Tuning an antibody against the Oligophrenin-1 PH domain

The target is the PH domain of chimpanzee Oligophrenin-1: QPTIEGYLYTQEKWALGISWVKYYCQYEKETKTLTMTPMEQKPGAKQGPLDLTLKYCVRRKTESIDKRFCFDIETNERPGTITLQALSEANRRLWMEAMDGKEP

The starting binder is an antibody Fv: VH: QVQLVQSGAEVKKPGSSVKVSCKASGYTLDDAAWEWVRQAPGQGLEWMGIIDPGRDKIDYNQRFKGRVTITADESTSTAYMELSSLRSEDTAVYYCARTEKILGELEELWGQGTLVTVSS VL: DIVMTQTPLSLSVTPGQPASISCRSSQSVELEDGFNFFHWYLQKPGQSPQLLIYEASNRASGVPDRFSGSGSGTDFTLKISRVEAEDVGVYYCMQYYKGPHTFGQGTKLEIK

A model of the two together, with the target as the first chain:
Amino acid sequence: QPTIEGYLYTQEKWALGISWVKYYCQYEKETKTLTMTPMEQKPGAKQGPLDLTLKYCVRRKTESIDKRFCFDIETNERPGTITLQALSEANRRLWMEAMDGKEP
Amino acid sequence: QVQLVQSGAEVKKPGSSVKVSCKASGYTLDDAAWEWVRQAPGQGLEWMGIIDPGRDKIDYNQRFKGRVTITADESTSTAYMELSSLRSEDTAVYYCARTEKILGELEELWGQGTLVTVSS
Amino acid sequence: DIVMTQTPLSLSVTPGQPASISCRSSQSVELEDGFNFFHWYLQKPGQSPQLLIYEASNRASGVPDRFSGSGSGTDFTLKISRVEAEDVGVYYCMQYYKGPHTFGQGTKLEIK
């Protein structure tokens, strides 16, 4: 039973600039495991859920209206920070509390 | 293991068109972008355009003024580039590149290149 | 178009010695959060280009740790701590901040 679960968007910066990709996320606090399942899969895709081990979590200051409700995480499995966007300010707070998030 | 394999070399007359294919020969993710870059003999790299099929986005280098068309078939993991109204200055090696990025990890593969020679 | 200017255009290096290549863009390729839309590529003789350093400072898979990238905004540097024979080729910087994506003119690395 995950500590918290729900949809989050992640910021992807690559070939055509910035995009937001929707994942179904499940976090287990006891193991610090975040499971992210891509929501927009094409037929024949083999990309399944990604298991990430949380190192830490920090609230992101709002820089623009389209980047509201963001927080940053670092994980053992991926380079740099991953920017996540919650559905609302209250939703971000719930995720941050579950992940023992810090203020910048 | 994923590899990009391009169609073979072509010799074309001025005014004609060429269509180059680029197939990922492995099991691939649908979240890839496909770019086309050309290199004239003895010259540097020139970007032609990009397609991101998963987001229905495409961008072209406007110096080609509508002569280039890039398409992708996600079901076969194949990208295509068609260049019309060919001129001698279009003689070049044409490369495709396929880029995936998942949660900060970027992987990029390049095809072997396709020589297109335009001569009368 | 964003112009990418590399210096030097040609570099002859004794094996085992360091090398440094600079790339300057005509406008910033950095987002307000510090992300740089900038890559380095290597094209070895007779081969396709290959990604060397992505997002200014990350080594691509299989790239030795003697390669490093740094810089931000308009000024970027690729360094090779100890040049080896297999490093011969043409190095290109590239921006993808705005279309059209553009490459530098290339830096040819040779062994002296």

At the site, the heavy chain wraps around a hydrophobic target loop, Trp14 to Leu16. Heavy Leu103 rests on a largely nonpolar patch of strands, and heavy Glu105 pairs with target Arg78. The light chain faces target Lys13, Arg60 and Glu63.

All structures and outcomes here are computed, and none is measured. Numbering is sequential along each chain. Each mutant is built from, and compared with, the best design so far, called the parent sequence.

Q: True or false: light Leu31Asp, in CDR-L1, would outperform the parent sequence in binding.

A: True, by a large predicted margin, and it is carried forward. Leucine only lies against target Lys13, whereas aspartate forms a salt bridge with it. Neighboring light Glu32 also gains a bridge to target Lys67, so matching this basic patch probably explains the gain.

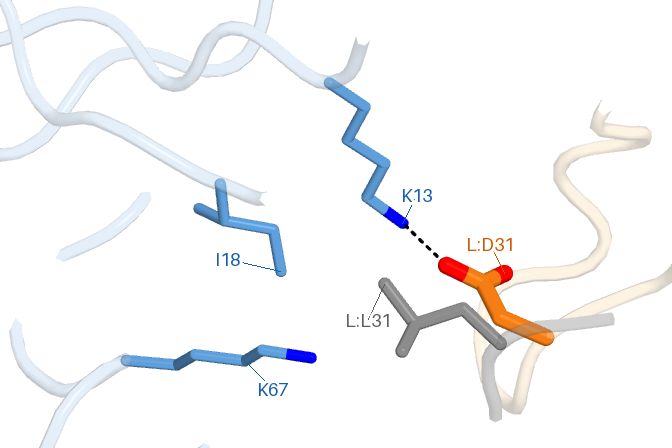
Light Leu31Asp is shown with the old side chain in gray, the new one in orange, and target Lys13, Ile18 and Lys67 in blue. Here and below, any dashes link polar atoms that lie close in one sampled model; the text follows the consensus of the predictions, so the two can differ.

Q: Is heavy Gly104Phe, in CDR-H3, harmful or helpful?

A: Harmful, the prediction suggests. The ring reaches target Arg78 and Ile82 from a position that had little contact, but heavy Ile102 loses its backbone hydrogen bond to Arg78. The bulk may disturb the loop, and glycine stays.

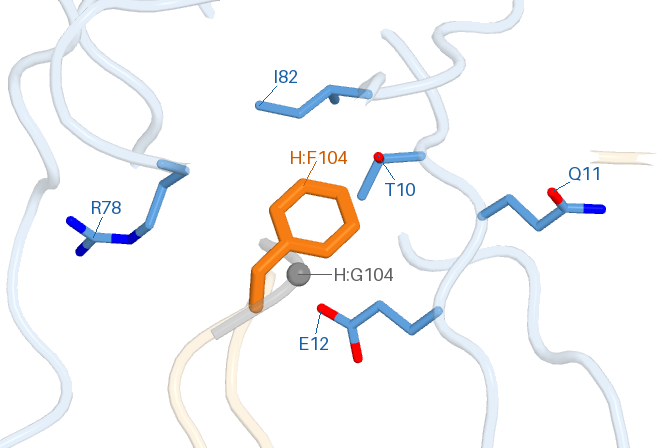
Heavy Gly104Phe is shown with target Thr10, Glu12, Arg78 and Ile82.

Q: How does heavy Lys101Arg, in CDR-H3, fare against the parent sequence?

A: It is predicted to fare better, and is kept. Arginine preserves the hydrogen bond to the backbone of target Lys13 and adds packing against Glu12 and Trp14. Its broad, flat tip may cover this surface better than lysine's does.

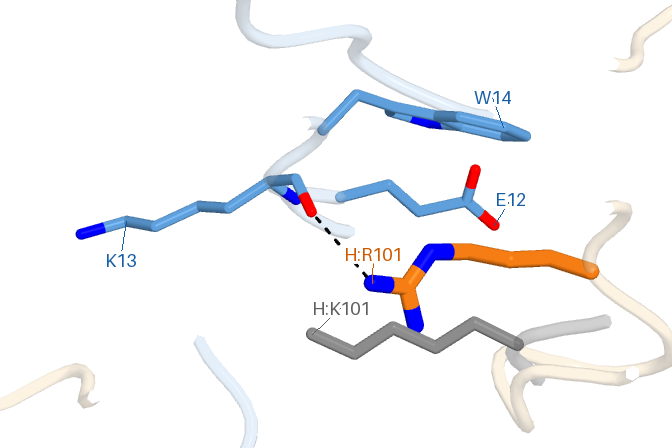
Heavy Lys101Arg is shown with target Glu12, Lys13 and Trp14.

Q: Is heavy Arg101Asn favorable or unfavorable for binding?

A: Strongly unfavorable in the model, so arginine remains. Asparagine still touches target Trp14, but the Glu12 contact and Lys13 hydrogen bond disappear, and the binder shifts on the target. The side chain is probably too short.

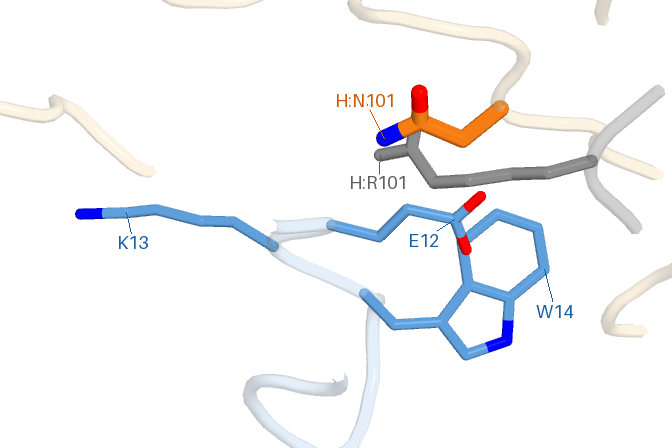
Heavy Arg101Asn is shown with target Glu12, Lys13 and Trp14.

Q: True or false: heavy Asp59Glu, in CDR-H2, would outperform the parent sequence.

A: False, it is expected to underperform, and is dropped. Both acids lie against target Leu16, so the local contacts do not explain the cost of the extra length.

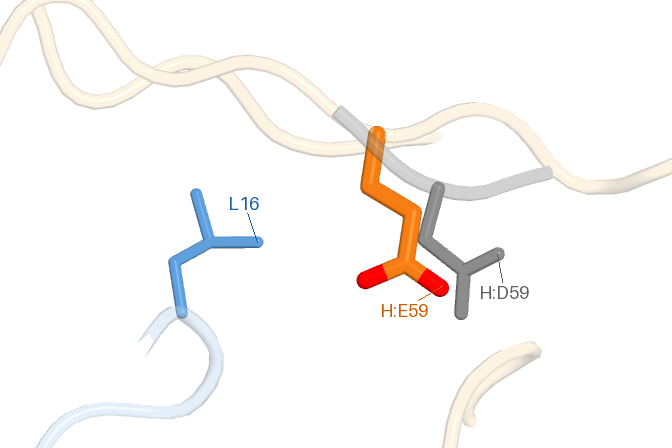
Heavy Asp59Glu is shown with target Leu16.

Q: Is light Phe35Tyr, in CDR-L1, harmful or helpful?

A: Harmful, as computed, so phenylalanine stays. Either ring rests against target Lys13, and the added hydroxyl gains no hydrogen bond to the target. The reason for the loss is unclear.

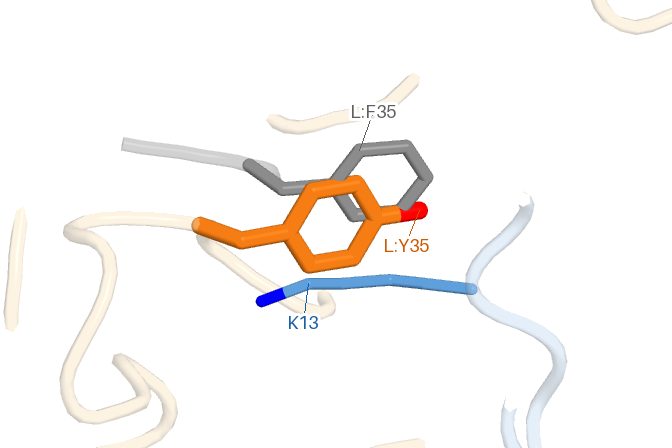
Light Phe35Tyr is shown with target Lys13.

Q: How does light Phe35Met fare against the parent sequence?

A: About equally, by prediction, and it is not adopted. Methionine keeps the contact with target Lys13, suggesting that a flexible nonpolar side chain can stand in for the ring.

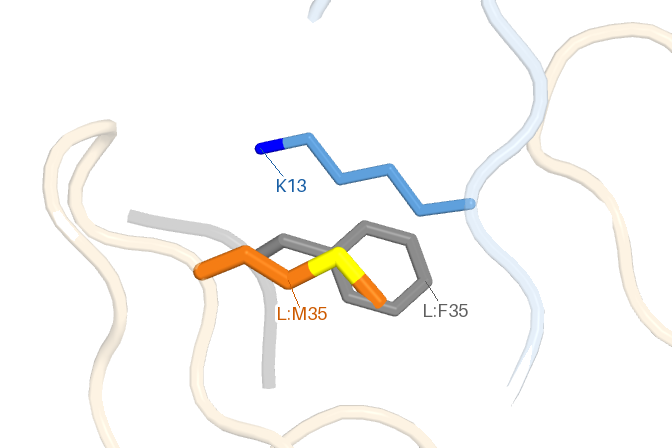
Light Phe35Met is shown with target Lys13.

Q: Is light Tyr96Ile, in CDR-L3, favorable or unfavorable for binding?

A: It is predicted to be very unfavorable, and tyrosine is retained. Both residues touch target Ala15, so that contact cannot explain the difference. A branched side chain may fit less well than a flat ring.

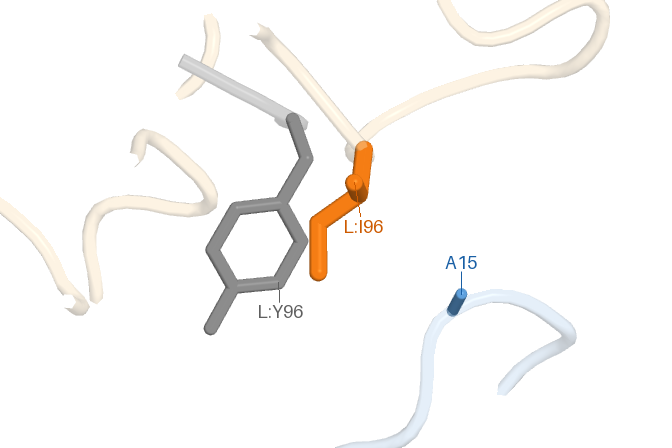
Light Tyr96Ile is shown with target Ala15.

Q: True or false: heavy Thr99Val, in CDR-H3, would outperform the parent sequence.

A: False, it underperforms in the model and is set aside. Threonine sits against target Trp14, while the similarly sized valine only grazes it. The hydroxyl may help position this part of the loop.

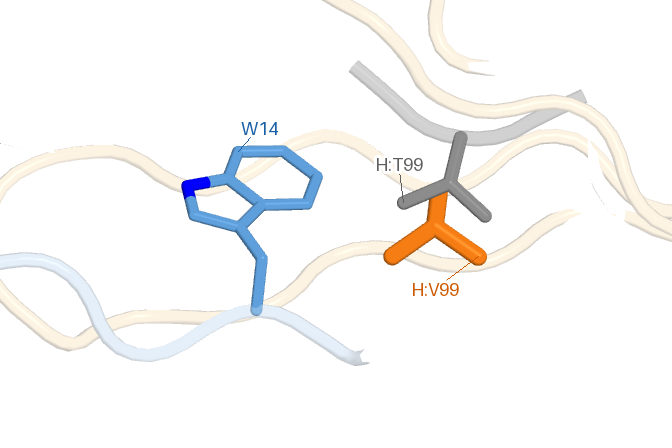
Heavy Thr99Val is shown with target Trp14.

Q: Is heavy Gly104Thr, in CDR-H3, harmful or helpful?

A: Harmful, according to the prediction. Where glycine hardly meets the target, threonine hydrogen bonds to the backbone of Pro79, but heavy Asp30 loses a salt bridge to target Lys42. Glycine stays, and since phenylalanine also does worse, its smallness or flexibility may matter.

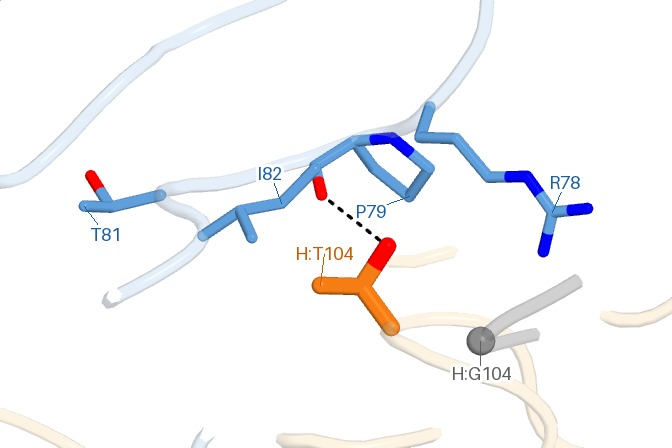
Heavy Gly104Thr is shown with target Arg78, Pro79, Thr81 and Ile82, with the old binder laid onto the new pose.

Q: How does heavy Asp59Val, in CDR-H2, fare against the parent sequence?

A: It is predicted to fare far worse, and is discarded. Valine still meets target Leu16, but heavy Arg55 loses its packing against target Trp14 and Gly17. Taken with the glutamate mutant, this suggests that both aspartate's length and its charge count.

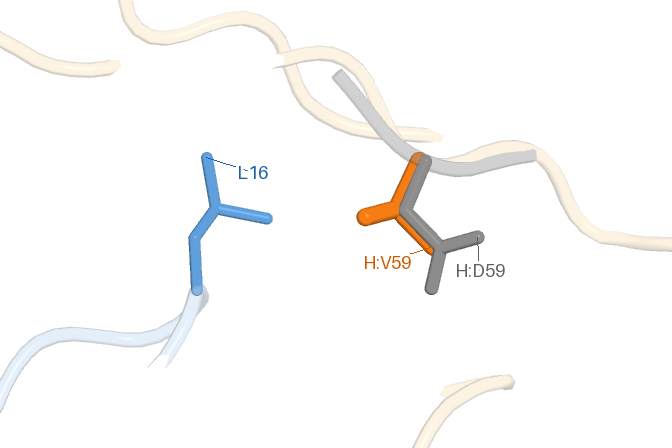
Heavy Asp59Val is shown with target Leu16, with the old binder laid onto the new pose.

Q: Is heavy Arg55His, in CDR-H2, favorable or unfavorable for binding?

A: Highly unfavorable, as computed, so the parent sequence stands. Arginine lies along target Trp14 and Gly17 and hydrogen bonds to Ser19. Histidine merely brushes Ser19, probably for lack of reach.

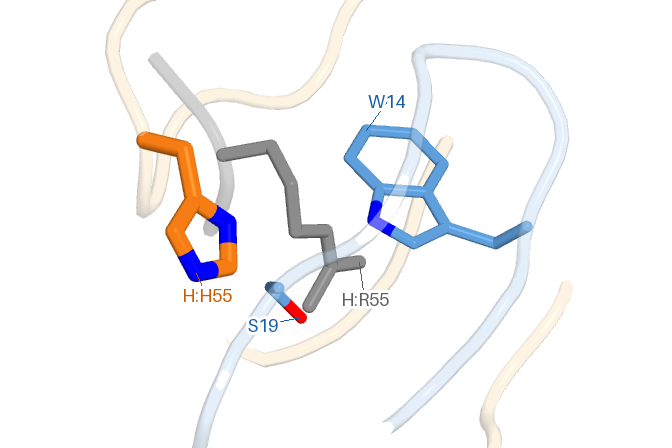
Heavy Arg55His is shown with target Trp14 and Ser19, with the old binder laid onto the new pose.

Q: True or false: heavy Ala33Glu, in CDR-H1, would outperform the parent sequence.

A: True, it is predicted to do so, and the replacement is carried forward. Glutamate keeps alanine's contact with target Trp14, adds one with Ala15, and hydrogen bonds to the backbone of Ala15 and Leu16. Even a hydrophobic loop offers backbone amides, and satisfying them probably helps.

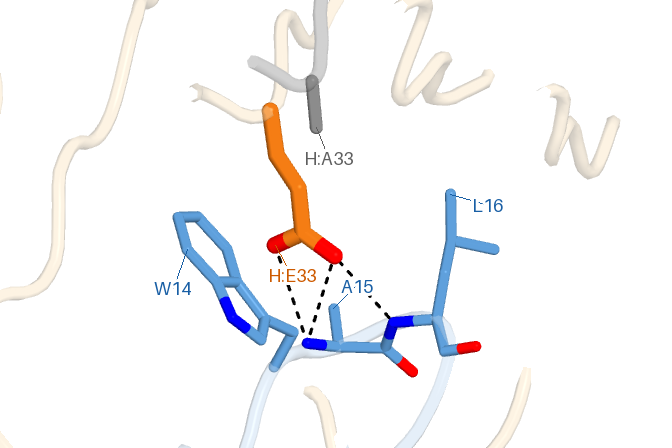
Heavy Ala33Glu is shown with target Trp14, Ala15 and Leu16.

Q: Is heavy Glu105Leu, in CDR-H3, harmful or helpful?

A: Neither, the model suggests, and glutamate stays. Leucine gives up the salt bridge to target Arg78 but still presses against it. Packing may matter more than charge here.

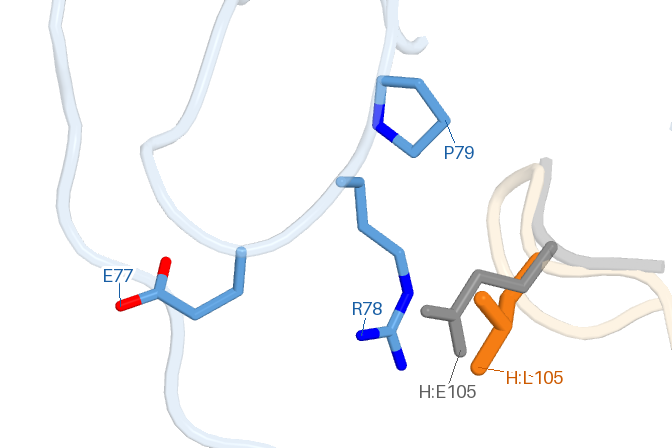
Heavy Glu105Leu is shown with target Glu77, Arg78 and Pro79.

Q: Briefly, how does heavy Thr28Leu, in CDR-H1, fare against the parent sequence?

A: It is expected to fare about equally, and is not kept. Threonine skims target Pro43 and leucine skims Ala45, so the larger side chain seems to find little to bury.

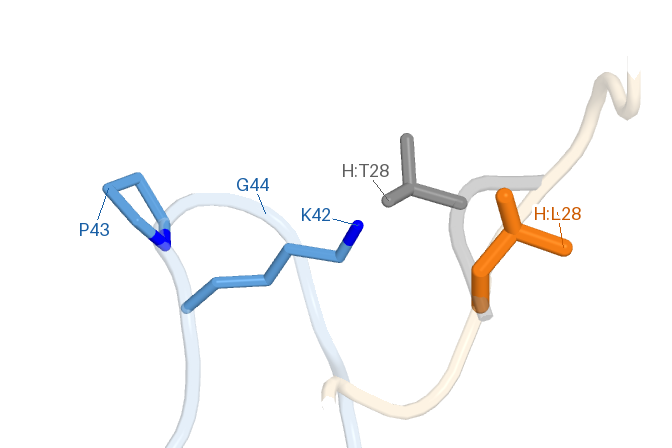
Heavy Thr28Leu is shown with target Lys42, Pro43 and Gly44.

Q: Is heavy Thr28Asn favorable or unfavorable for binding?

A: Neither; the prediction looks neutral, and threonine remains. Both polar residues make only glancing contact with target Pro43, consistent with a position on the rim of the interface.

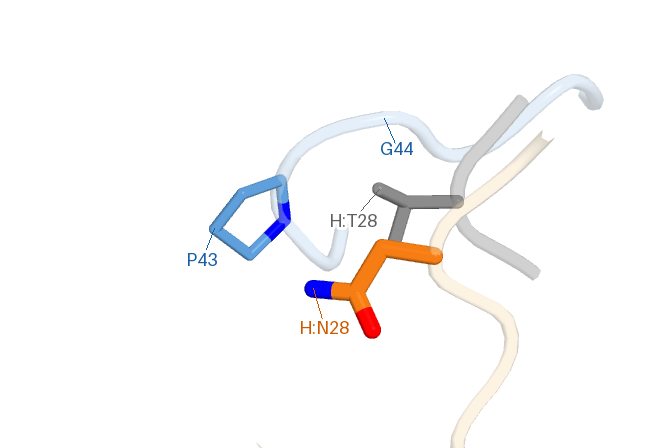
Heavy Thr28Asn is shown with target Pro43 and Gly44.

Q: True or false: heavy Asp31Arg, in CDR-H1, would outperform the parent sequence.

A: False, the two are predicted to tie, so aspartate stays. Arginine trades a salt bridge with target Lys42 for one with Glu12, touches Trp14 and Val21, and hydrogen bonds to Gln47. These gains may only offset the lost bridge and the cost of ordering a long side chain.

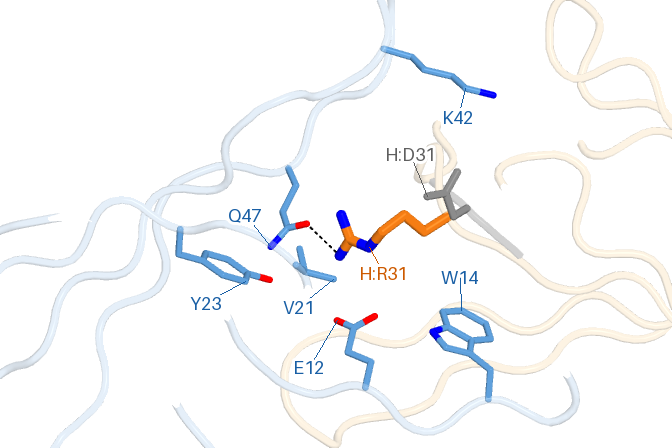
Heavy Asp31Arg is shown with target Glu12, Trp14, Val21, Lys42 and Gln47.

The best design overall carries light Leu31Asp, heavy Lys101Arg and heavy Ala33Glu, and is predicted to bind far better than the start: VH: QVQLVQSGAEVKKPGSSVKVSCKASGYTLDDAEWEWVRQAPGQGLEWMGIIDPGRDKIDYNQRFKGRVTITADESTSTAYMELSSLRSEDTAVYYCARTERILGELEELWGQGTLVTVSS VL: DIVMTQTPLSLSVTPGQPASISCRSSQSVEDEDGFNFFHWYLQKPGQSPQLLIYEASNRASGVPDRFSGSGSGTDFTLKISRVEAEDVGVYYCMQYYKGPHTFGQGTKLEIK

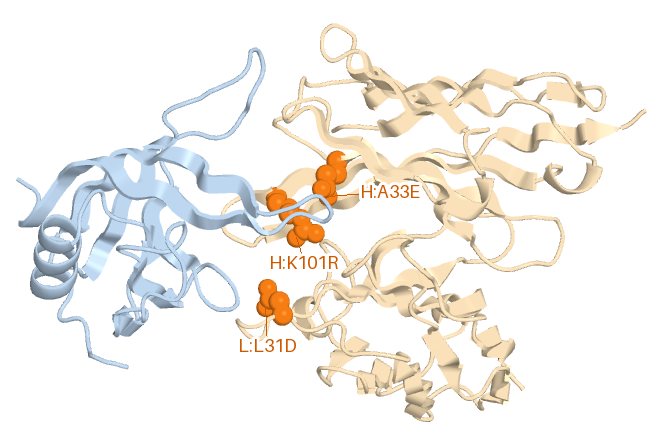
The whole final complex is shown with the target in pale blue, the binder in pale orange, and side chains that differ from the start as orange spheres.

The predictions favor acids facing the target's basic patch of Lys13, Arg60 and Lys67, with light Asp31 joining Glu32 and Asp33. Phenylalanine or methionine at light position 35 suits the flank of target Lys13. Around the target's Trp14 loop, they favor long side chains that both pack and hydrogen bond: heavy Glu33, Arg55 and Arg101. Heavy Leu103, never varied, supplies nonpolar contact with target Tyr23, Met36, Leu50 and Ile82.

They argue against shortening either of those arginines, adding a side chain at heavy Gly104, or putting a hydroxyl on light Phe35, and they prefer heavy Asp59, heavy Thr99 and light Tyr96 to the alternatives tried. Heavy positions 28, 31 and 105 look tolerant, but extra contacts alone do not assure stronger predicted binding.